Mutating a nanobody against Verrucomicrobiae shikimate kinase

The surface this nanobody covers on shikimate kinase from Verrucomicrobiae is a patchwork of helices and loops. It offers hydrophobic side chains to pack against, a glycine-rich stretch of backbone, and a scattering of acidic and basic groups. Every structure and binding outcome here comes from computer prediction, with nothing measured at the bench.

Target sequence: MAQATAAENASDTPPNQGRRRNLVLIGFMGTGKSSVGRRVAESLGFQFVDTDQMVIKYAGKSIAQIFADEGEERFRELETEALRRCTLADGQVIATGGGIVTQPRNHGLLQLAGHVVWLTAKPDTVLDRVSRNHDRPLLQTDDPLATIRDLYASRVELYRACAAEEIDTTNLSLEETAHGLSESARIALG

Starting nanobody: EVQLVESGGGLVQAGGSLRLSCAASGFLFDIIAMTWYRQAPGKEREWVAAIYRSGRTKYADSVKGRFTISRDNSKNTVYLQMNSLKPEDTAVYYCNVRKLVSDFIIKDYWGQGTQVTVSS

Predicted complex (target, then binder):
């Protein structure tokens, strides 16, 4: 079973054009990329990585400090480099920042990095989930639900264009989402 | 970075009109709102009007019915049409863009301001 699948992919099916054997998660904040991603990585025996944490590690300072010292353009450069580094290895579940799709130069890198899955949820559900984490700046706006709706609407077509697969997490538990995503990854990554 | 350039200020008689413009350039992704503020001498900066990404608008009570905020997406420009101007509208008017720059950071960008002076 596993032996035949591996042999057939190596001999009969042309290799994916450099696409790595990774699962890549995109989506708006509050859709479970980190929590689901960690669970799926454990299930697959893959390494969990987070592009924002990679940026922090490479820069040697927090994202807030990068913005204060060097500005948004520098953060976006480091984000792209973190994603590029992900294209150099297999066996990863890669959680990305919610804005990674806003930079066109990242779109090809997402495809090279692996099987891209968009985790989505309705704006009301996003608000409920982010409300449990007081560190989210969107809660500091005068109308957080309206802000989430507006930003989500501005990004939806970008997520759709980058994704090979979409999973709506609105009515799914962490366990249900992780199970379904693990199965999708096994199929897509062979 | 976002850069903002205001224009359209000047001296006008009470009851008159002015149209302010704010041209935005740079990284314009994930804008939450574009907003006009004003600051009169010796006073704190006060919020005047906002237009959100969706097109929703909000106004301070002191300007409702007299001021209209609008946006031209093709020029990345926001306007403030000010009618029935009063001496108390005299202030430096500032354009602000508020945007999400990462999942964890909201940043405000400001222009240099444009002076509006309303004489009686």
């Amino acid at each position: 079973m596993a032996q035949a699948t591996a042999a057939e992919n190596a001999s009969d099916t042309p290799p994916n054009q450099g696409r790595r054997r990774n699962l890549v998660l995109i989506g708006f904040m509050g859709t479970g990329k980190s929590s689901v991603g960690r669970r799926v990585a454990e299930s697959l025996g893959f390494q969990f990585v987070d592009t924002d944490q990679m940026v922090i590690k490479y820069a040697g300072k927090s994202i807030a400090q990068i913005f204060a010292d060097e500005g948004e353009e520098r953060f976006r450069e480091l984000e792209t480099e973190a994603l590029r580094r992900c294209t150099l290895a297999d066996g990863q579940v890669i959680a990305t920042g919610g804005g990674i799709v806003t930079q066109p130069r990242n779109h090809g890198l997402l495809q090279l990095a692996g099987h891209v899955v968009w985790l989505t949820a309705k704006p009301d559900t996003v608000l409920d989930r982010v409300s449990r984490n007081h560190d989210r700046p969107l809660l500091q706006t005068d109308d957080p639900l309206a802000t989430i709706r507006d930003l989500y609407a501005s990004r939806v077509e970008l997520y759709r264009a980058c994704a090979a697969e979409e999973i709506d997490t609105t009515n799914l538990s962490l366990e249900e989402t992780a199970h379904g995503l693990s199965e999708s990854a096994r199929i897509a990554l062979g | 970075e976002v850069q903002l350039v205001e224009s359209g200020g000047g001296l006008v008689q009470a009851g008159g009109s002015l149209r302010l413009s704010c041209a935005a350039s740079g990284f314009l992704f994930d804008i939450i709102a574009m907003t006009w503020y004003r600051q009169a001498p010796g006073k704190e900066r006060e919020w005047v009007a906002a237009i959100y990404r969706s097109g929703r608008t909000k106004y301070a009570d002191s300007v409702k019915g007299r001021f209209t905020i609008s946006r031209d997406n093709s020029k990345n420009t926001v306007y403030l049409q000010m009618n029935s101007l009063k001496p108390e509208d005299t202030a430096v008017y500032y354009c602000n863009v508020r945007k999400l720059v990462s999942d964890f950071i909201i940043k405000d960008y400001w222009g240099q301001g444009t002076q509006v002076t309303v004489s009686s």

Residues are numbered sequentially along each chain, without an antibody numbering scheme. All mutations are in the nanobody, and each variant is built on and compared with the current lead, initially the starting design.

1. With D103H and I105Y in CDR3, the nanobody is predicted to bind far worse. In the lead, its Asp103 touches target Met29 and hydrogen bonds to the backbone of target Gly98, despite lying near the like-charged target Asp52. Its Ile105 rests on the target's helical Ile63, Ala64 and Phe67. Both replacements bring bulky rings that may not fit, but the variant has no reliable placement to inspect. The starting design stays.

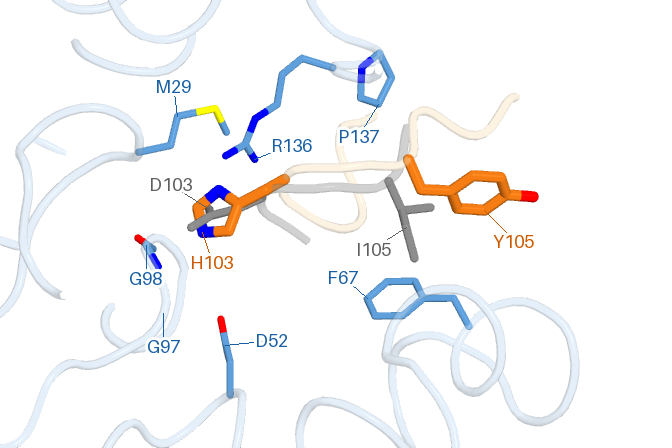
D103H and I105Y near target Met29, Asp52, Phe67 and Gly98, with old side chains in gray, new ones in orange and target residues in blue. Here and below, any dashes link polar atoms that lie close in one sampled model; only those that persist from model to model count as bonds in the text.

2. The combination D30S, R56L and S102L is also predicted to bind much worse, and is dropped. It removes the salt bridges from CDR1 Asp30 to target Arg155 and from CDR2 Arg56 to target Asp150, and enlarges CDR3 Ser102 against target Phe67. Lost charge pairing is a plausible cause, although the modelled complex is too uncertain to confirm it.

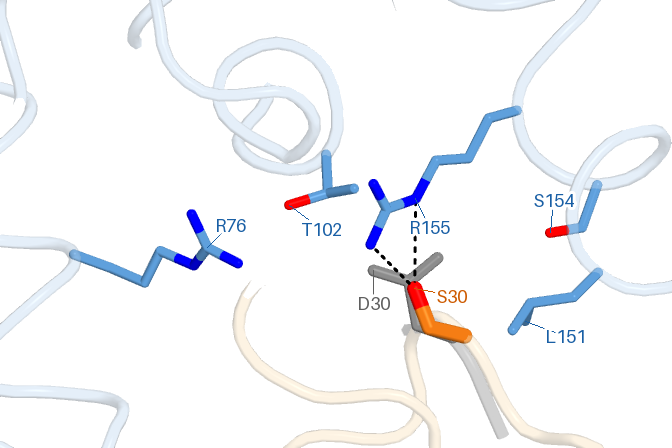
D30S beside target Leu151, Ser154 and Arg155.

3. F104A with I106M gives worse predicted binding, so the lead is unchanged. CDR3 Phe104 lies against target Arg136, whereas alanine only grazes target Asp135 and Pro137. Methionine at 106 keeps isoleucine's contacts with target Pro137 and Leu138. The missing ring is the likelier culprit, since an aromatic face suits the broad, flat end of an arginine.

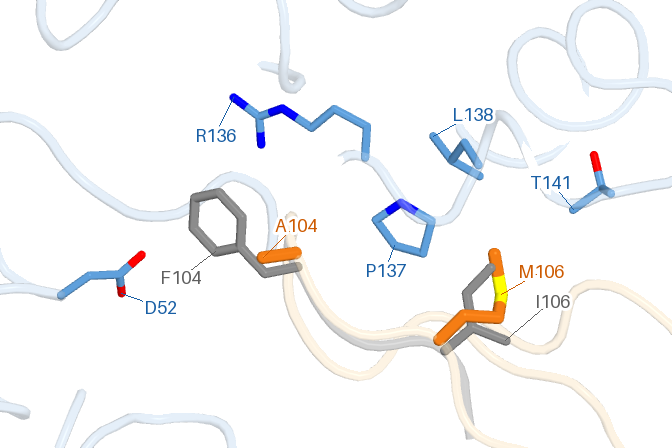
F104A and I106M near target Arg136, Pro137 and Leu138.

4. A variant carrying D30F and I105L is predicted to bind worse and is set aside. Nanobody Phe30 spreads over target Gly99, Thr102, Leu151 and Arg155, but cannot form aspartate's salt bridge. Leu105 keeps target Ala64 and Phe67 while losing Ile63. Nanobody Ser54 gains a backbone hydrogen bond with target Asp150, and Asp103 no longer sits close to target Asp52. These gains apparently fail to cover the losses.

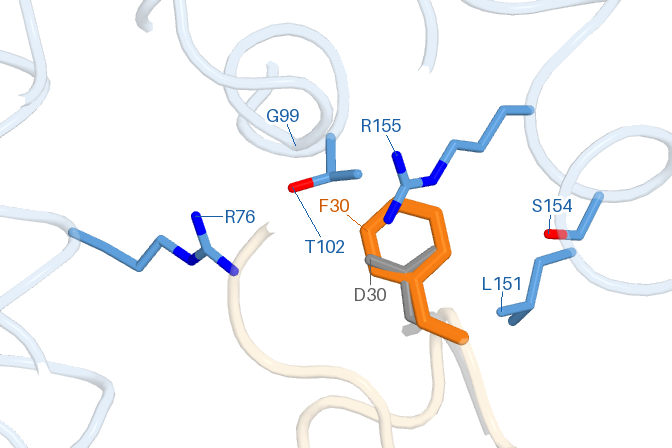
D30F among target Gly99, Thr102, Leu151 and Arg155.

5. Y52R, L100T and V101M together worsen predicted binding, and none is kept. In CDR2, Arg52 replaces tyrosine's hydrogen bond to target Asp142 with salt bridges to Asp142 and Asp150, plus a hydrogen bond to Thr147. In CDR3, Met101 makes the same contacts as valine. Thr100, however, reaches only target Leu151, where leucine also covers Met29 and Leu138. A small polar residue probably fills this hydrophobic spot poorly.

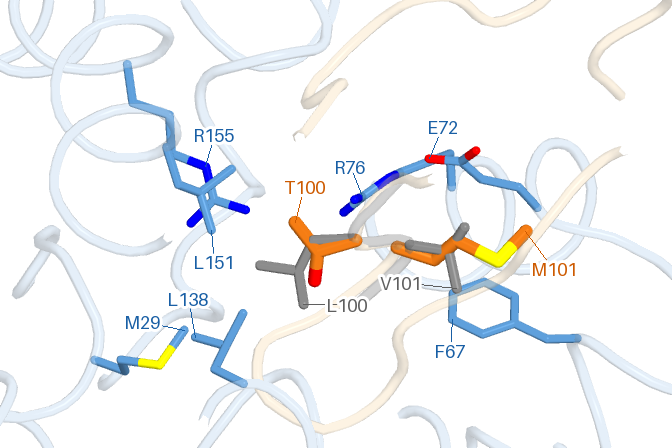
L100T and V101M near target Met29, Phe67, Glu72, Leu138 and Leu151.

6. The variant with Y52R, R53L and F104Y is predicted to bind better and becomes the current lead. Nanobody Arg52 again pairs with target Asp142 and Asp150, hydrogen bonds to Thr147 and touches Ala146. Leu53 keeps the old arginine's packing on target Asp150 but not Ser154, and Tyr104 retains a ring against target Arg136. A positive charge between acidic groups is an attractive explanation, though the earlier Y52R variant shows it guarantees nothing.

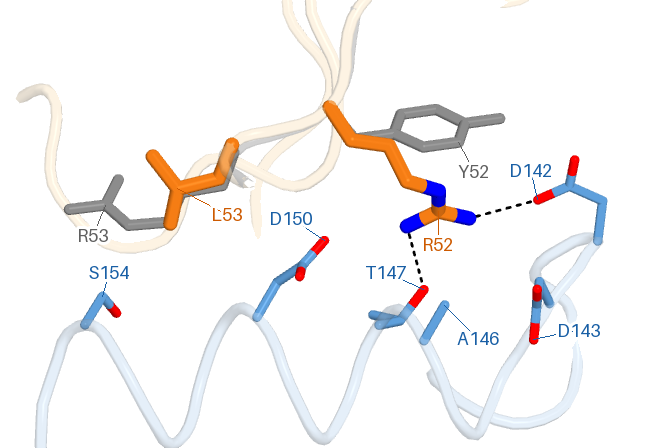
Y52R and R53L near target Asp142, Ala146, Thr147 and Asp150.

7. Predicted binding is far worse with D30V and D103K, and both are discarded. Valine cannot maintain CDR1's salt bridge to target Arg155. Lysine at CDR3 position 103 might seem a good match for target Asp52, but the site also has the basic Lys33 and Arg136 nearby. The model finds no convincing arrangement, so either mutation could be responsible.

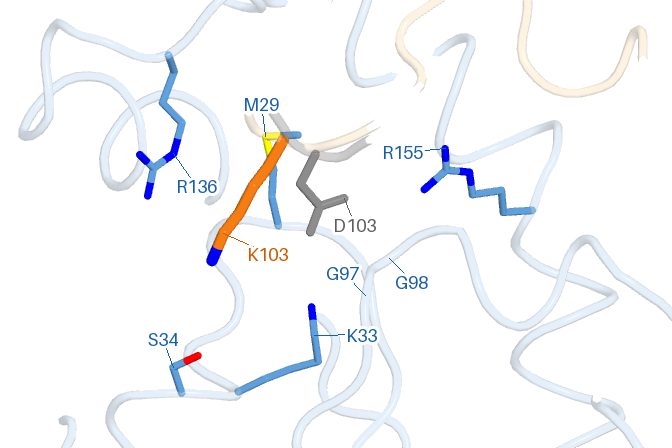
D103K near target Met29, Lys33, Gly98 and Arg136.

8. K99E plus Y104T, both in CDR3, is predicted to bind much worse, leaving the lead in place. Nanobody Lys99 forms a salt bridge with target Glu72, which a glutamate would be expected to repel. Threonine also removes the ring lying against target Arg136. These are inferences from the lead, as the variant cannot be positioned with confidence.

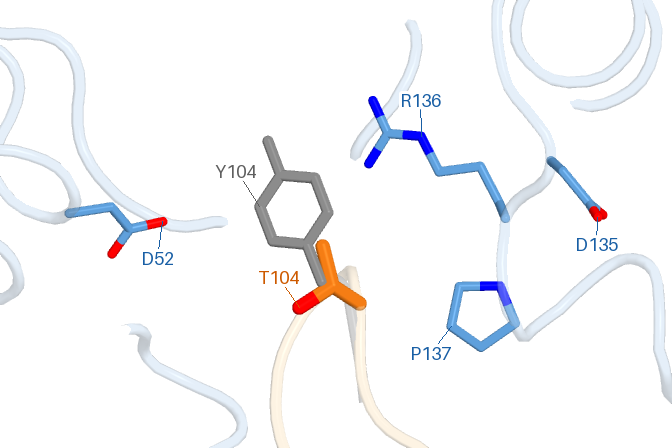
Y104T near target Asp135, Arg136 and Pro137.

9. With D30S, I32L and L100I, predicted binding again gets far worse, and the lead holds. CDR1 Ser30 offers target Arg155 a hydrogen bond in place of a salt bridge and loses contact with Leu151. Leu32 matches isoleucine's contacts with target Thr147 and Leu151. CDR3 Ile100 keeps target Leu151 but loses Leu138. Charge and side-chain shape may both matter, though these modest changes hardly explain so large a drop.

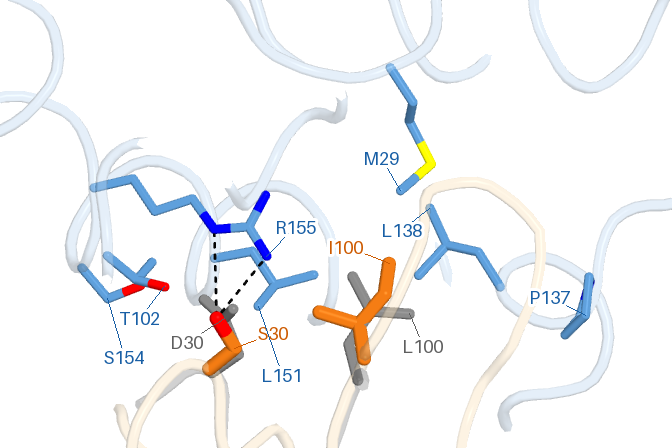
D30S and L100I near target Met29, Leu138, Leu151 and Arg155.

10. K99R and I105L yield a variant predicted to bind better, which takes over as the current lead. CDR3 Arg99 preserves the salt bridge to target Glu72, though it approaches the like-charged Arg76. Leu105 sits on target Ala64 and Phe67, giving up Ile63. In CDR1, Phe27 picks up target Glu72 and Phe29 reaches target Arg76 and Gln103, while CDR3 loses some packing on target Leu138 and Glu72. The interface seems to settle differently, with no single contact explaining the gain.

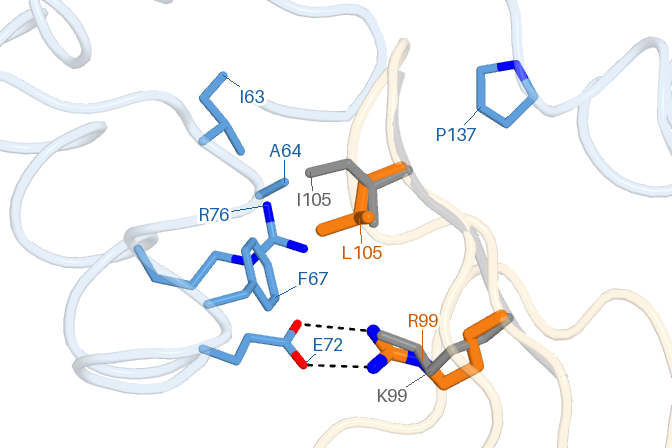
K99R and I105L near target Ile63, Ala64, Phe67, Glu72 and Arg76.

11. The pair S54Y and L100F is predicted to bind worse and is not carried forward. CDR2 Ser54 only brushes target Asp150, while tyrosine packs against Asp150 and Ala153 and hydrogen bonds to the Ser154 backbone. CDR3 Phe100 adds target Leu138 to leucine's Met29 and Leu151. Elsewhere, nanobody Phe29 loses target Arg76 and Gln103, and Lys107 loses target Phe67. The larger rings may gain local contact by displacing other parts of the interface.

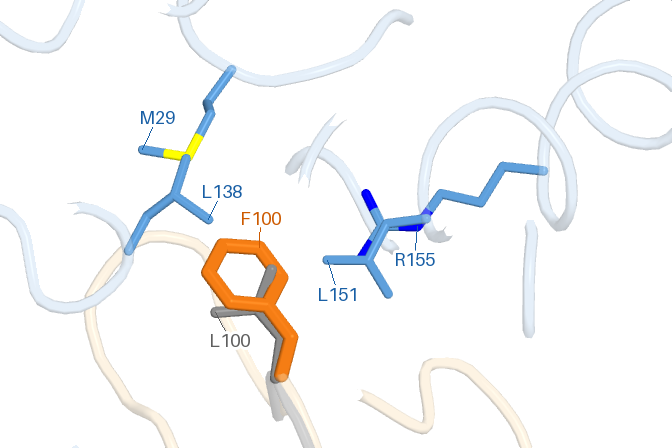
L100F among target Met29, Leu138, Leu151 and Arg155.

12. For D103R with L105Y, the prediction is far worse binding, so the lead stands. CDR3 Arg103 escapes the like-charge encounter with target Asp52 only to meet another with target Arg136, and the hydrogen bond to target Gly98 disappears. Tyr105 adds target Ala68 to leucine's contacts, while CDR1 loses packing on target Glu73, Arg76 and Gln103. Aspartate's backbone bond may be worth more than its awkward neighbor costs.

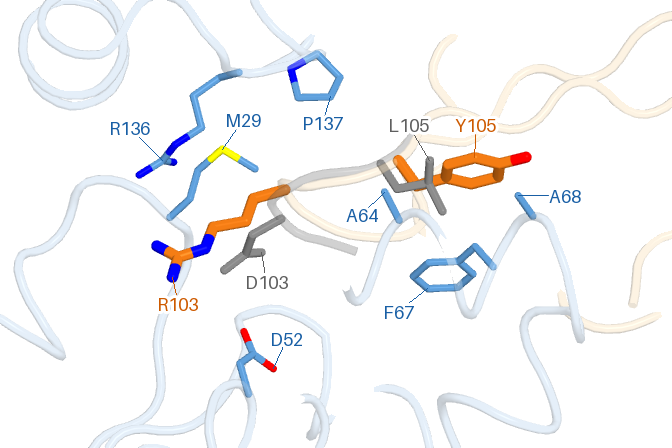
D103R and L105Y near target Met29, Asp52, Ala64, Phe67, Ala68 and Arg136.

13. A variant combining F27D, I32S and D103T is predicted to bind much worse and is rejected. In CDR1, aspartate puts a negative charge where Phe27 rests on target Glu72 and Glu73, and serine shortens the side chain touching target Thr147. Threonine removes CDR3's carboxylate beside target Gly98. Each could hurt, and no dependable model of the complex emerges to separate them.

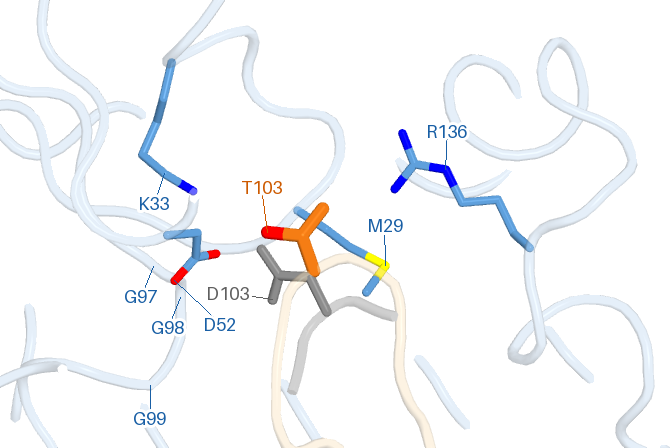
D103T near target Met29, Lys33, Asp52 and Gly98.

14. L100F, D103T and I106P, all in CDR3, make predicted binding far worse, and the lead remains. Phenylalanine adds bulk against target Met29 and Leu151, threonine again replaces the aspartate bonded to target Gly98, and proline restricts the backbone where Ile106 meets target Pro137. A distorted loop is conceivable, but the variant's position is too uncertain to tell.

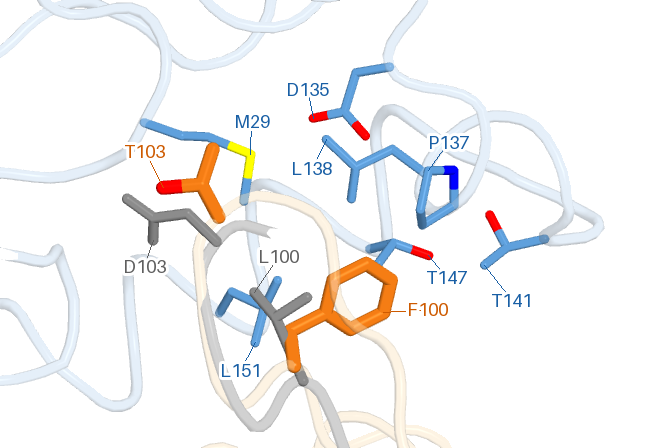
L100F and D103T near target Met29, Pro137, Leu138 and Leu151.

15. Restoring the starting residues through R99K and Y104F is predicted to worsen binding, so Arg99 and Tyr104 stay. Nanobody Lys99 still pairs with target Glu72, and Phe104 still meets target Arg136. These direct contacts do not explain the result. Further away, nanobody Phe27 trades target Glu72 and Glu73 for Gln103, and Phe29 loses target Arg76, so the effect may be indirect.

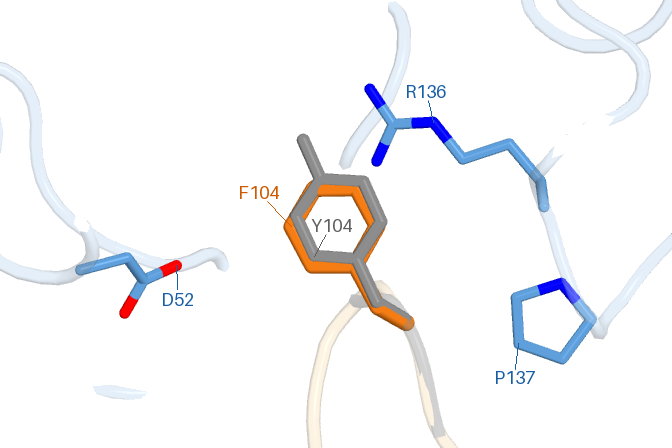
Y104F near target Asp52, Arg136 and Pro137.

16. F27Y with F29T in CDR1 is predicted to bind better and becomes the current lead. Tyr27 keeps phenylalanine's packing on target Glu72 and Glu73, extends to Arg76 and Gln103, and hydrogen bonds to Glu73. The smaller Thr29 retains only target Thr102, giving up the Arg76 and Gln103 contacts that tyrosine now makes. The mutations may cooperate, with threonine leaving room for a ring whose hydroxyl suits this polar patch.

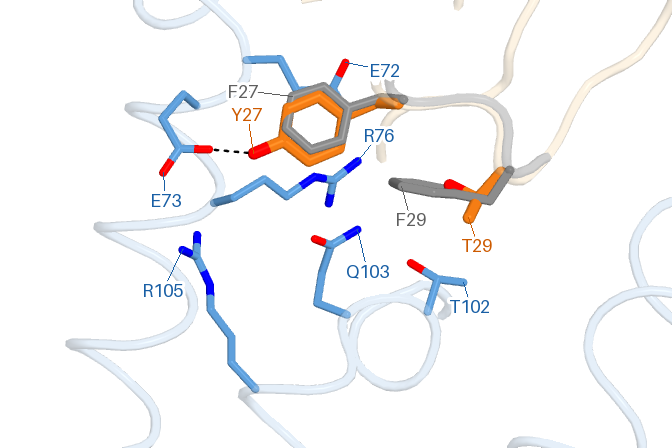
F27Y and F29T near target Glu72, Glu73, Arg76, Thr102 and Gln103.

The best design overall is this last variant, carrying F27Y, F29T, Y52R, R53L, K99R, F104Y and I105L. It is predicted to bind far better than the starting nanobody, with a confidently modelled interface.

Final nanobody: EVQLVESGGGLVQAGGSLRLSCAASGYLTDIIAMTWYRQAPGKEREWVAAIRLSGRTKYADSVKGRFTISRDNSKNTVYLQMNSLKPEDTAVYYCNVRRLVSDYLIKDYWGQGTQVTVSS

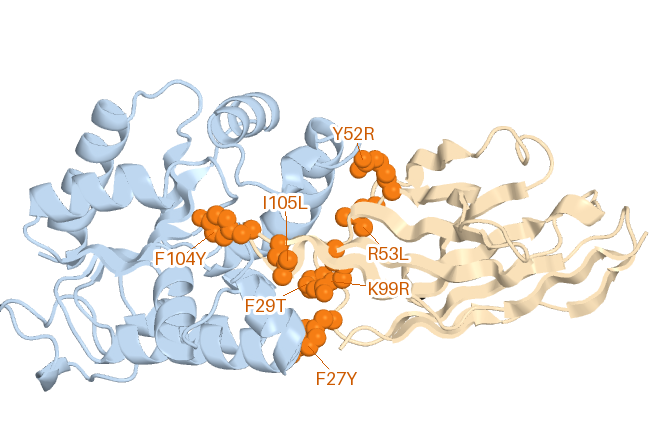
The whole final complex, with the target in pale blue, the nanobody in pale orange and side chains that differ from the start as orange spheres.

So what does this target want? Since mutations always come in groups, individual preferences remain inferences. The predictions favor matched charges: nanobody Arg52 between target Asp142 and Asp150, Lys58 also by target Asp142, Arg99 at target Glu72, and Asp30 at target Arg155. They favor keeping nanobody Asp103 by the target's Gly98 backbone, as every variant replacing it is predicted to bind far worse.

For packing, they favor nanobody Leu100 against target Met29 and Leu151, an aliphatic residue such as Leu105 on target Ala64 and Phe67, and an aromatic such as Tyr104 against target Arg136. In CDR1, they favor Tyr27 at target Glu72 and Glu73, together with a small Thr29.

The predictions argue against replacing either Asp30 or Asp103, putting acidic residues opposite target Glu72, removing the ring at nanobody position 104, or adding bulk at 100 and 105 merely to make more contact.